The target was hydrogenase maturation factor HypC from a Clostridiales bacterium.

Target sequence: MCLAIPAKVINMNNAHAEVDIMGVRKTVNILLVDDLNVGDKVMVHAGFAISKIEDEYFYFLEDTLQEMLGGSS

Starting nanobody, numbered sequentially along the chain: QVQLQESGGGLVQAGGSLRLSCTYSGQTSSILAVGWFRQAPGKERETVATITFDIGSIQYADAVKGRFTISRDNAKDTVYLEMNSLKPEDTAVYYCASVSEYYDGVPYDNWGQGTQVTVSS

The predicted pose of the binder on its target:
């Protein structure tokens, strides 16, 4: 199954970034992804970013997950 | 610790091909992913191609898609970069590096020393 999850970059320090994953903060390694900035979105696997993703796709995934968890309000 | 050693660099004419090798040793079970990077004089280092070990996800920089192929040979503890249709702008020092699990589970990077690739017209 898919073991990668969408995350938003909150802060960066050299080869690591703090990311937000559905409200939970985690530190991930960002070696493999170029030109990453605060606010960018990534797919995370096993504690490291594997690719940058577009904002539209990230928000689609977030919205889909929110619908699954609570249904629409 | 993980150690990485690049080989296969050299001088090649435009349109030619090279295969780079990245041989890893040491605590190789800790390796989560390997990437190829390059840095030309006066430029920032850039990611060229990456491969994750457990799920096999592969990514390429736009500039090399269709020309370069990353692959892994588990039996030889080696990741390759097959470079075809080389252009002068591919001239750079090429590095391999790994993302590895380390002590408290925070992934850590390890770097090779680099190999020069020079593409002449």
């Amino acid at each position: 199954m898919c073991l990668a999850i969408p995350a938003k970059v909150i802060n960066m320090n050299n080869a690591h970034a703090e990311v937000d994953i559905m409200g939970v903060r985690k530190t991930v390694n960002i070696l493999l992804v170029d030109d990453l900035n605060v606010g960018d979105k990534v797919m995370v696997h096993a504690g490291f970013a594997i690719s940058k993703i577009e904002d539209e796709y990230f928000y689609f995934l977030e919205d889909t997950l929110q619908e699954m968890l609570g249904g629409s309000s | 610790q993980v150690q990485l050693q690049e080989s296969g660099g050299g001088l090649v004419q435009a349109g030619g091909s090279l295969r780079l090798s990245c041989t890893y040793s040491g605590q190789t079970s800790s390796i989560l992913a390997v990437g190829w990077f390059r840095q030309a004089p006066g430029k920032e280092r850039e990611t060229v191609a990456t491969i994750t070990f457990d799920i096999g996800s592969i990514q390429y920089a736009d500039a090399v898609k269709g020309r370069f192929t990353i692959s892994r040979d588990n039996a030889k503890d080696t990741v390759y970069l097959e470079m075809n249709s080389l252009k002068p702008e591919d001239t750079a020092v090429y590095y391999c590096a790994s993302v590895s699990e380390y002590y408290d589970g925070v992934p850590y990077d390890n770097w090779g020393q680099g190999t020069q690739v020079t593409v002449s017209s």

No binding was measured here; every structure and outcome is a computed prediction.

The first mutant was A33S/D54E/A97V. In the binder, A33 in CDR1 lay against target F48, D54 in CDR2 hydrogen-bonded to target H45, and A97 in CDR3 grazed target L31. Compared with the starting design, its predicted binding was judged far worse. No reliable complex emerged, and the blame could not be divided among the added hydroxyl, the longer acid and the bulkier valine.

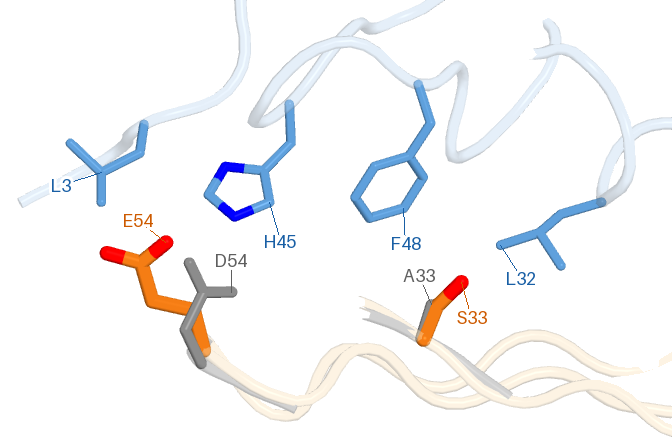
A33S and D54E laid onto the earlier pose near target L3, L32, H45 and F48, with old side chains gray, new ones orange and target residues blue. Only one of the repeated predictions is pictured each time, with dashes for its possible hydrogen bonds; the text counts only contacts that most of the models share.

A33L enlarged only the alanine whose methyl group met target F48. Applied to the starting design, it yielded a much looser predicted binder. The model could not place it with confidence. Leucine ordinarily suits an aromatic neighbor, so the likely problem was lack of room.

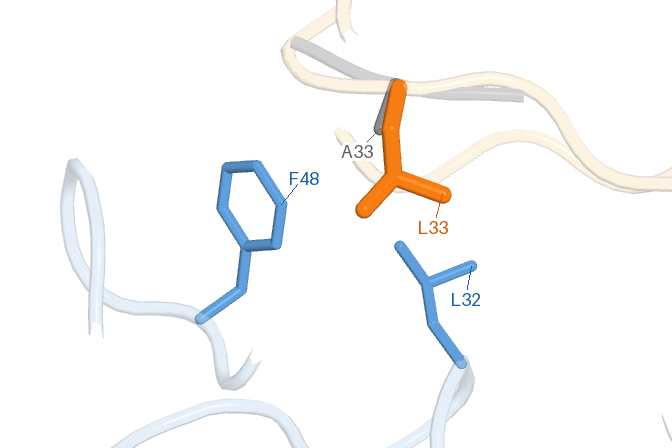
A33L overlaid on the earlier pose, with target L32 and F48.

D109L replaced the CDR3 aspartate that rested against target L31. Following this substitution, the binder was expected to bind far more weakly. It had no dependable pose. Although a hydrophobic partner for L31 might seem natural, the carboxylate probably mattered, either to the loop's shape or to the polar surroundings of that contact.

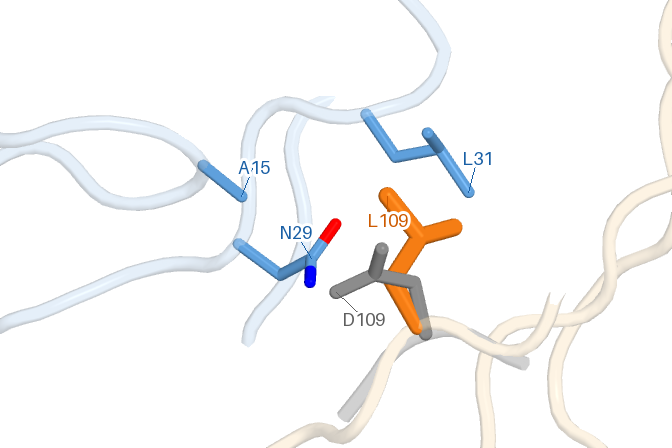
D109L overlaid on the earlier pose, with target A15, N29 and L31.

V34I/S57L/Y102S changed a residue in each CDR, none of which had a persistent contact with the target. Set against the starting design, this mutant was predicted to bind tighter, and it became the running best. Binder I34 and S102 still made no lasting contact, but L57 now brushed target I50, and binder Q59 gained a hydrogen bond to the I50 backbone. Extending CDR2's hold along that strand plausibly helped, though no single substitution could be credited.

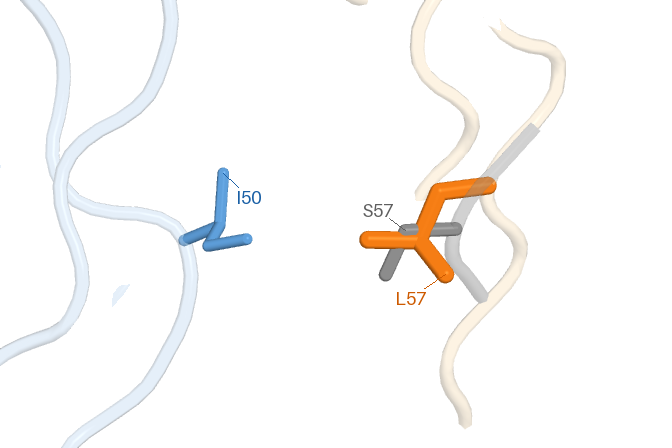
S57L beside target I50.

L32M/Y108R/D109I altered binder L32, a CDR1 partner of target F48, along with Y108, which skimmed target H16 and N29, and D109, next to target L31. Engineered into the running best, these substitutions greatly loosened predicted binding. No trustworthy pose was found. Losing the acid at 109 could have been enough, given D109L, but the other changes may have contributed.

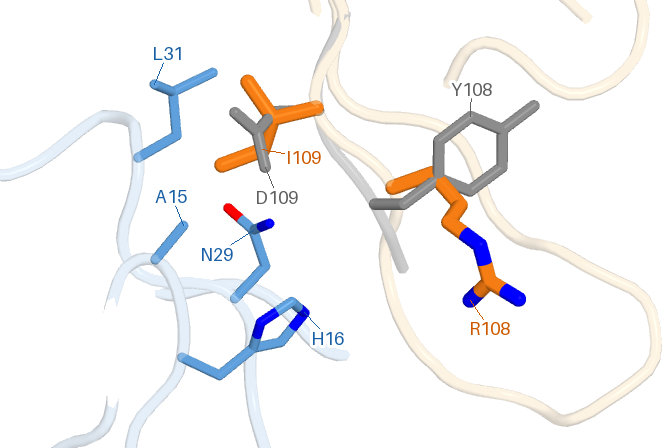
D109I and Y108R overlaid on the earlier pose, with target A15, H16, N29 and L31.

L32I/I55L/D109S changed the binder leucine against target F48, the CDR2 isoleucine against target L3 and H45, and the aspartate against target L31. The mutant's computed binding was judged far worse than that of the running best. Its placement was uncertain. Serine kept position 109 polar while removing the charge, but with the other substitutions present this was no clean test of the acid.

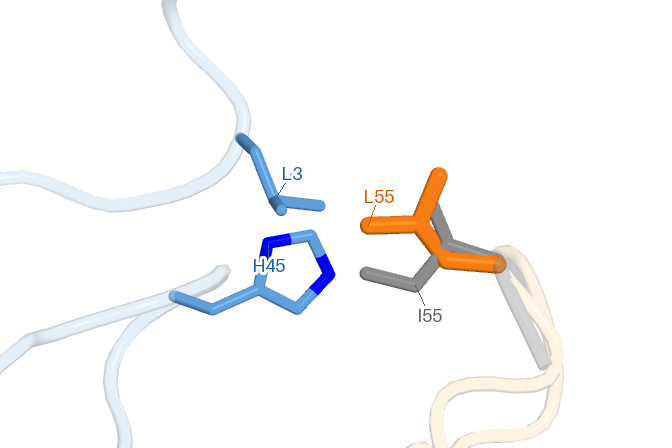
I55L overlaid on the earlier pose, with target L3 and H45.

I55L/P107E/Y108D came next. Binder I55 touched target L3 and H45, P107 lay against target G47 and made backbone hydrogen bonds to target H16 and N29, and Y108 lightly touched that same pair. Applied to the running best, the set yielded a looser predicted binder. Binder L55 kept H45 but lost L3, E107 kept H16 and G47 but lost the bond to N29, and D108 only grazed N29. Binder V106 also lost its contact with target T27. Proline restricts the backbone and may have held CDR3 in register, although the losses could not be assigned to one substitution.

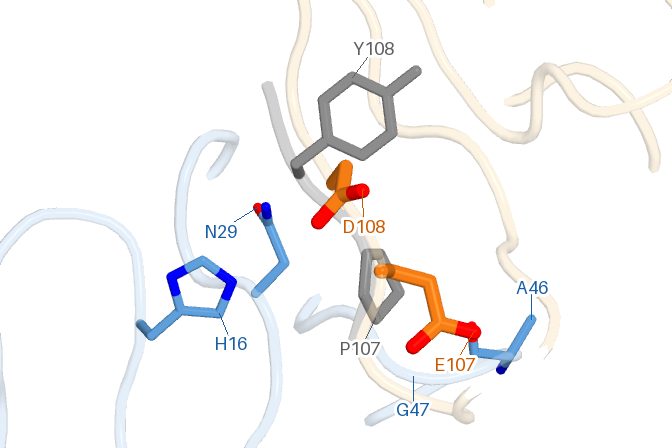
P107E and Y108D with target H16, N29, A46 and G47.

L32I alone swapped the binder leucine on target F48 for its isomer. After this substitution, the binder was predicted to bind much more weakly. The complex could not be modelled reliably. Size and hydrophobicity were essentially unchanged, which suggested that shape mattered, since isoleucine branches closer to the backbone.

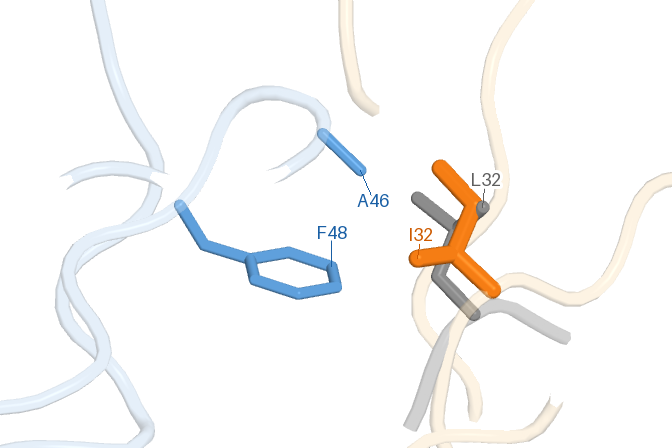
L32I with target A46 and F48.

L32R/L57F/D109S replaced binder L32 on target F48, L57 at the edge of target I50, and D109 beside target L31. Against the running best, the mutant bound far more weakly in the prediction, with no convincing pose. A charge in place of the leucine and the loss of the acid were both plausible causes, so little could be learned about F57.

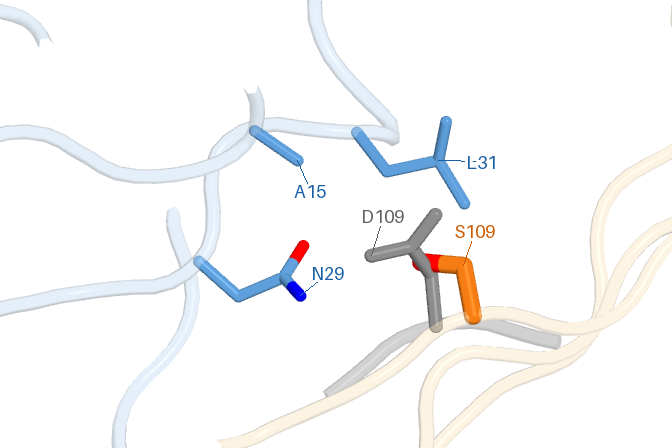
D109S with target A15, N29 and L31.

S98K put a long, positive side chain in place of a CDR3 serine that only just reached target L31. Engineered into the running best, it sharply loosened modelled binding. The binder found no well-defined position. So slight an original contact did not explain the loss; lysine may have disturbed the base of the loop.

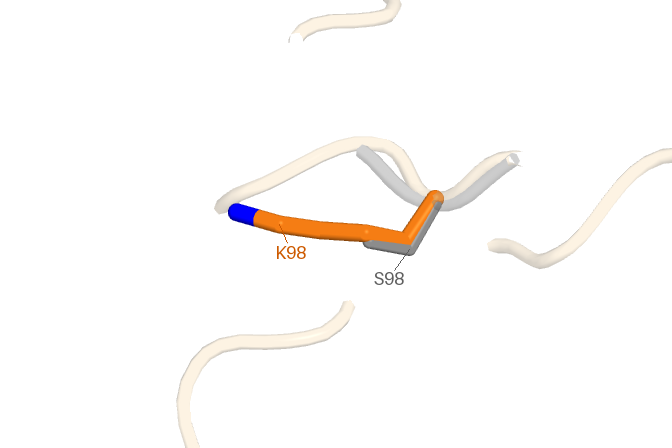
S98K overlaid on the earlier pose, with no target residue close enough to be drawn.

L32I/T50I/D109L changed binder L32 on target F48, CDR2 T50 on target L32, and D109 on target L31. Its predicted binding was judged far worse than that of the running best, and its pose was unreliable. L32I and D109L had each been very damaging alone. T50I did not rescue them, and its own effect remained unknown.

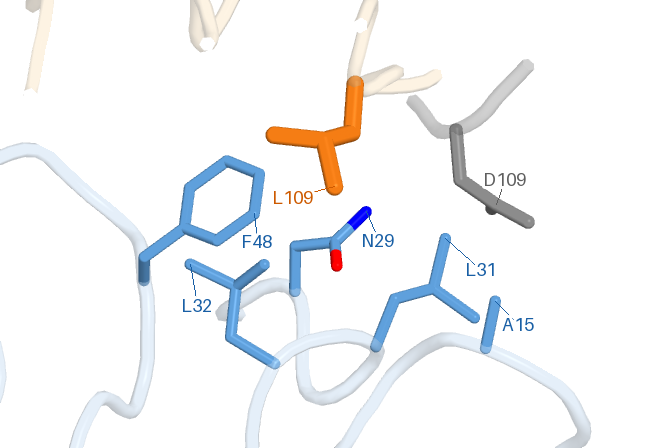
D109L with target A15, N29, L31, L32 and F48.

I31V trimmed a methyl group from a CDR1 residue with no regular target contact. Applied to the running best, it yielded a tighter predicted binder and was carried forward. Binder V31 made no regular contact either. Elsewhere, binder L57 settled more fully against target I50, while framework T47 lost a hydrogen bond to the backbone of target L32. The benefit was presumably indirect, perhaps a small change in how the binder sat.

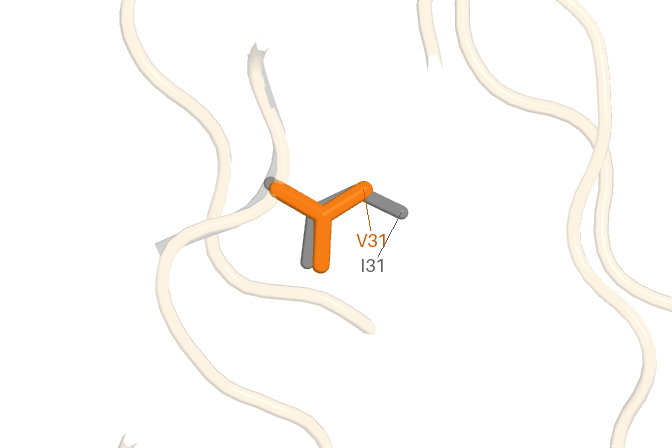
I31V, with no target residue close enough to be drawn.

L32F offered target F48 an aromatic ring in place of the binder's leucine. Following this substitution, binding was expected to be far weaker. No credible complex was obtained. Aromatic rings often pair well, but together with L32I this pointed to a site fitted to leucine's particular shape.

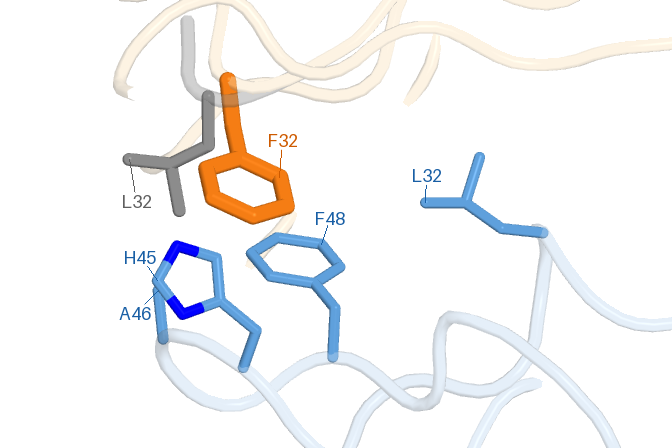
L32F with target L32, H45, A46 and F48.

D109E lengthened the binder's acid beside target L31 by a methylene. Relative to the running best, the mutant was predicted to bind tighter, and it took over that place. E109 kept L31, reached target A15 and formed a hydrogen bond to target N29. The longer chain probably supplied nonpolar contact while carrying the carboxylate to a polar partner, a combination that leucine, isoleucine and serine could not offer.

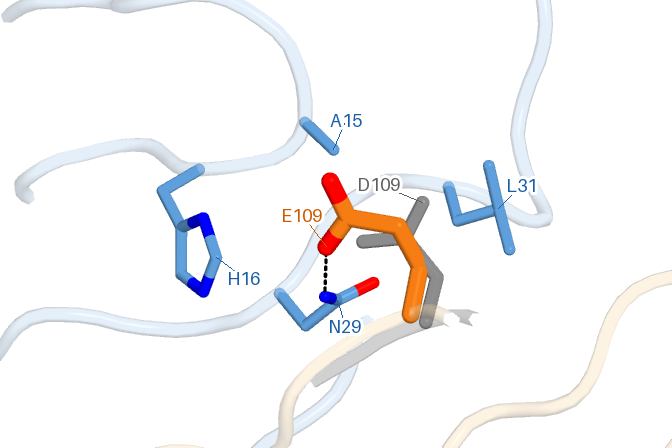
D109E with target A15, H16, N29 and L31.

V106Y enlarged the CDR3 valine that leaned on target T27. Engineered into the running best, it loosened predicted binding. Y106 retained T27 and added target H16, so the contacts did not account for the decline. The ring may have carried a cost in loop conformation or in burying its hydroxyl.

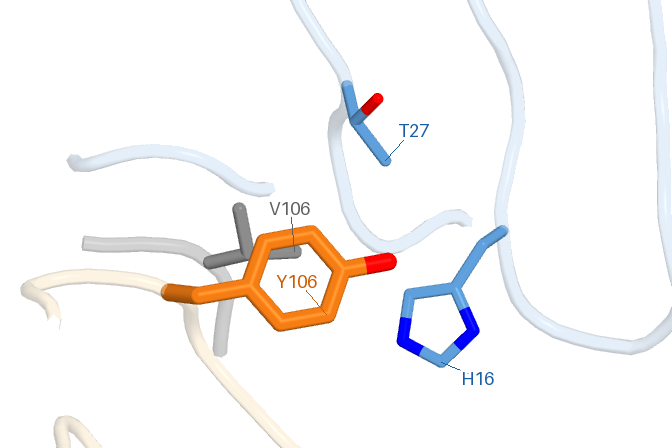
V106Y with target H16 and T27.

L32F/Q59N/V99A changed binder L32 on target F48, Q59 with its bond to the target I50 backbone, and CDR3 V99, nestled among target N29, L31, L32 and F48. The computed binding was judged far worse than that of the running best, and the pose was left unresolved. L32F alone had done as much harm. Asparagine might have fallen short of the strand and alanine might have left a cavity, but neither effect was isolated.

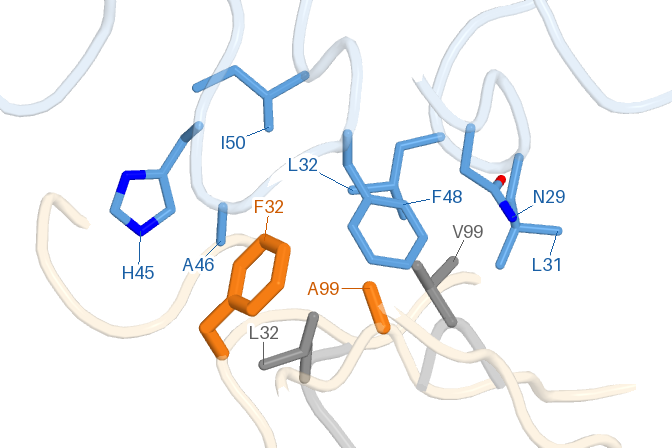
V99A and L32F with target N29, L31, L32, H45, A46, F48 and I50.

Q59F/S98F/V99Q replaced the binder glutamine bonded to the target I50 backbone, the serine grazing target L31, and the valine among target N29, L31, L32 and F48. Applied to the running best, it yielded a far looser predicted binder that could not be docked with any assurance. Removing a hydrogen-bonding side chain, adding bulk at 98 and putting an amide into a largely hydrophobic patch could each have contributed.

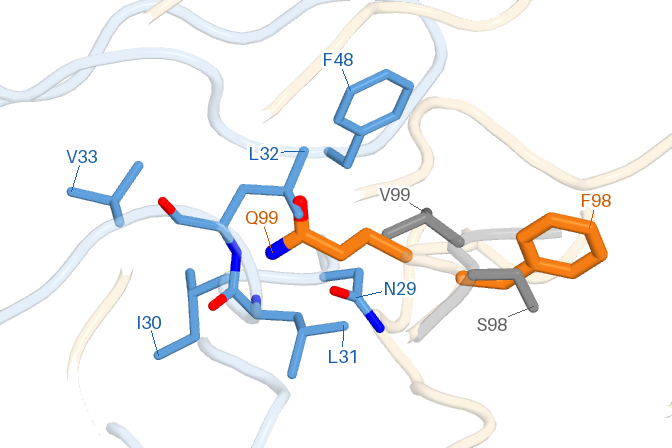
V99Q and S98F overlaid on the earlier pose, with target N29, I30, L31, L32, V33 and F48.

The best design overall was therefore I31V/V34I/S57L/Y102S/D109E. It had a confidently modelled interface and was predicted to bind far better than the starting nanobody.

Its sequence was: QVQLQESGGGLVQAGGSLRLSCTYSGQTSSVLAIGWFRQAPGKERETVATITFDIGLIQYADAVKGRFTISRDNAKDTVYLEMNSLKPEDTAVYYCASVSESYDGVPYENWGQGTQVTVSS

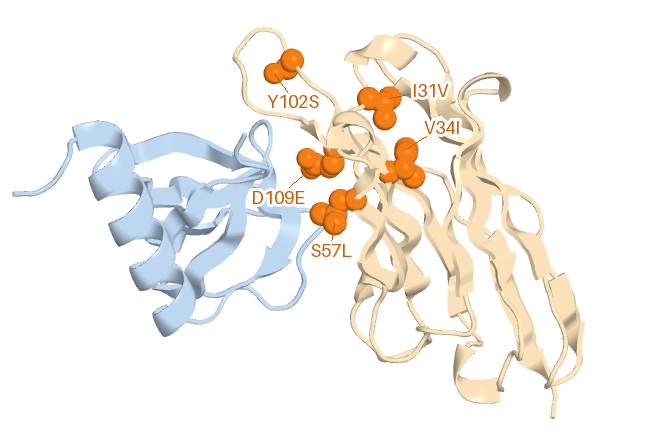
The whole final complex, with the target pale blue, the binder pale orange and the side chains that differ from the start as orange spheres.

The predictions favored a closely fitted cover for the target's hydrophobic L31, L32 and F48. Binder L32, A33 and T52 met F48, T50 met target L32, framework F37 and W111 met L31, and V99 bridged the patch. Leucine was preferred at binder position 32 and alanine at 33, and added hydrophobic bulk was no help at either. The case for valine at 99 rested mainly on its central location, since it was never changed alone.

Around that patch, the models favored an acid at binder 109, preferably glutamate, to reach target N29 while touching A15 and L31. The best design also kept D54 and I55 at target H45, P107 with its backbone bonds to target H16 and N29, and T47 bonded to target D34. Binder L57 and Q59 gave target I50 a nonpolar partner and a backbone hydrogen bond, though their separate contributions were not established. Binder E44 remained close to target D35, a possible repulsion that went untested.

The predictions argued against reshaping binder L32, enlarging A33, removing the acid at 109, or placing lysine at 98 or tyrosine at 106. They favored leaving the hydrophobic center intact and making modest adjustments at its rim and in the residues supporting the loops.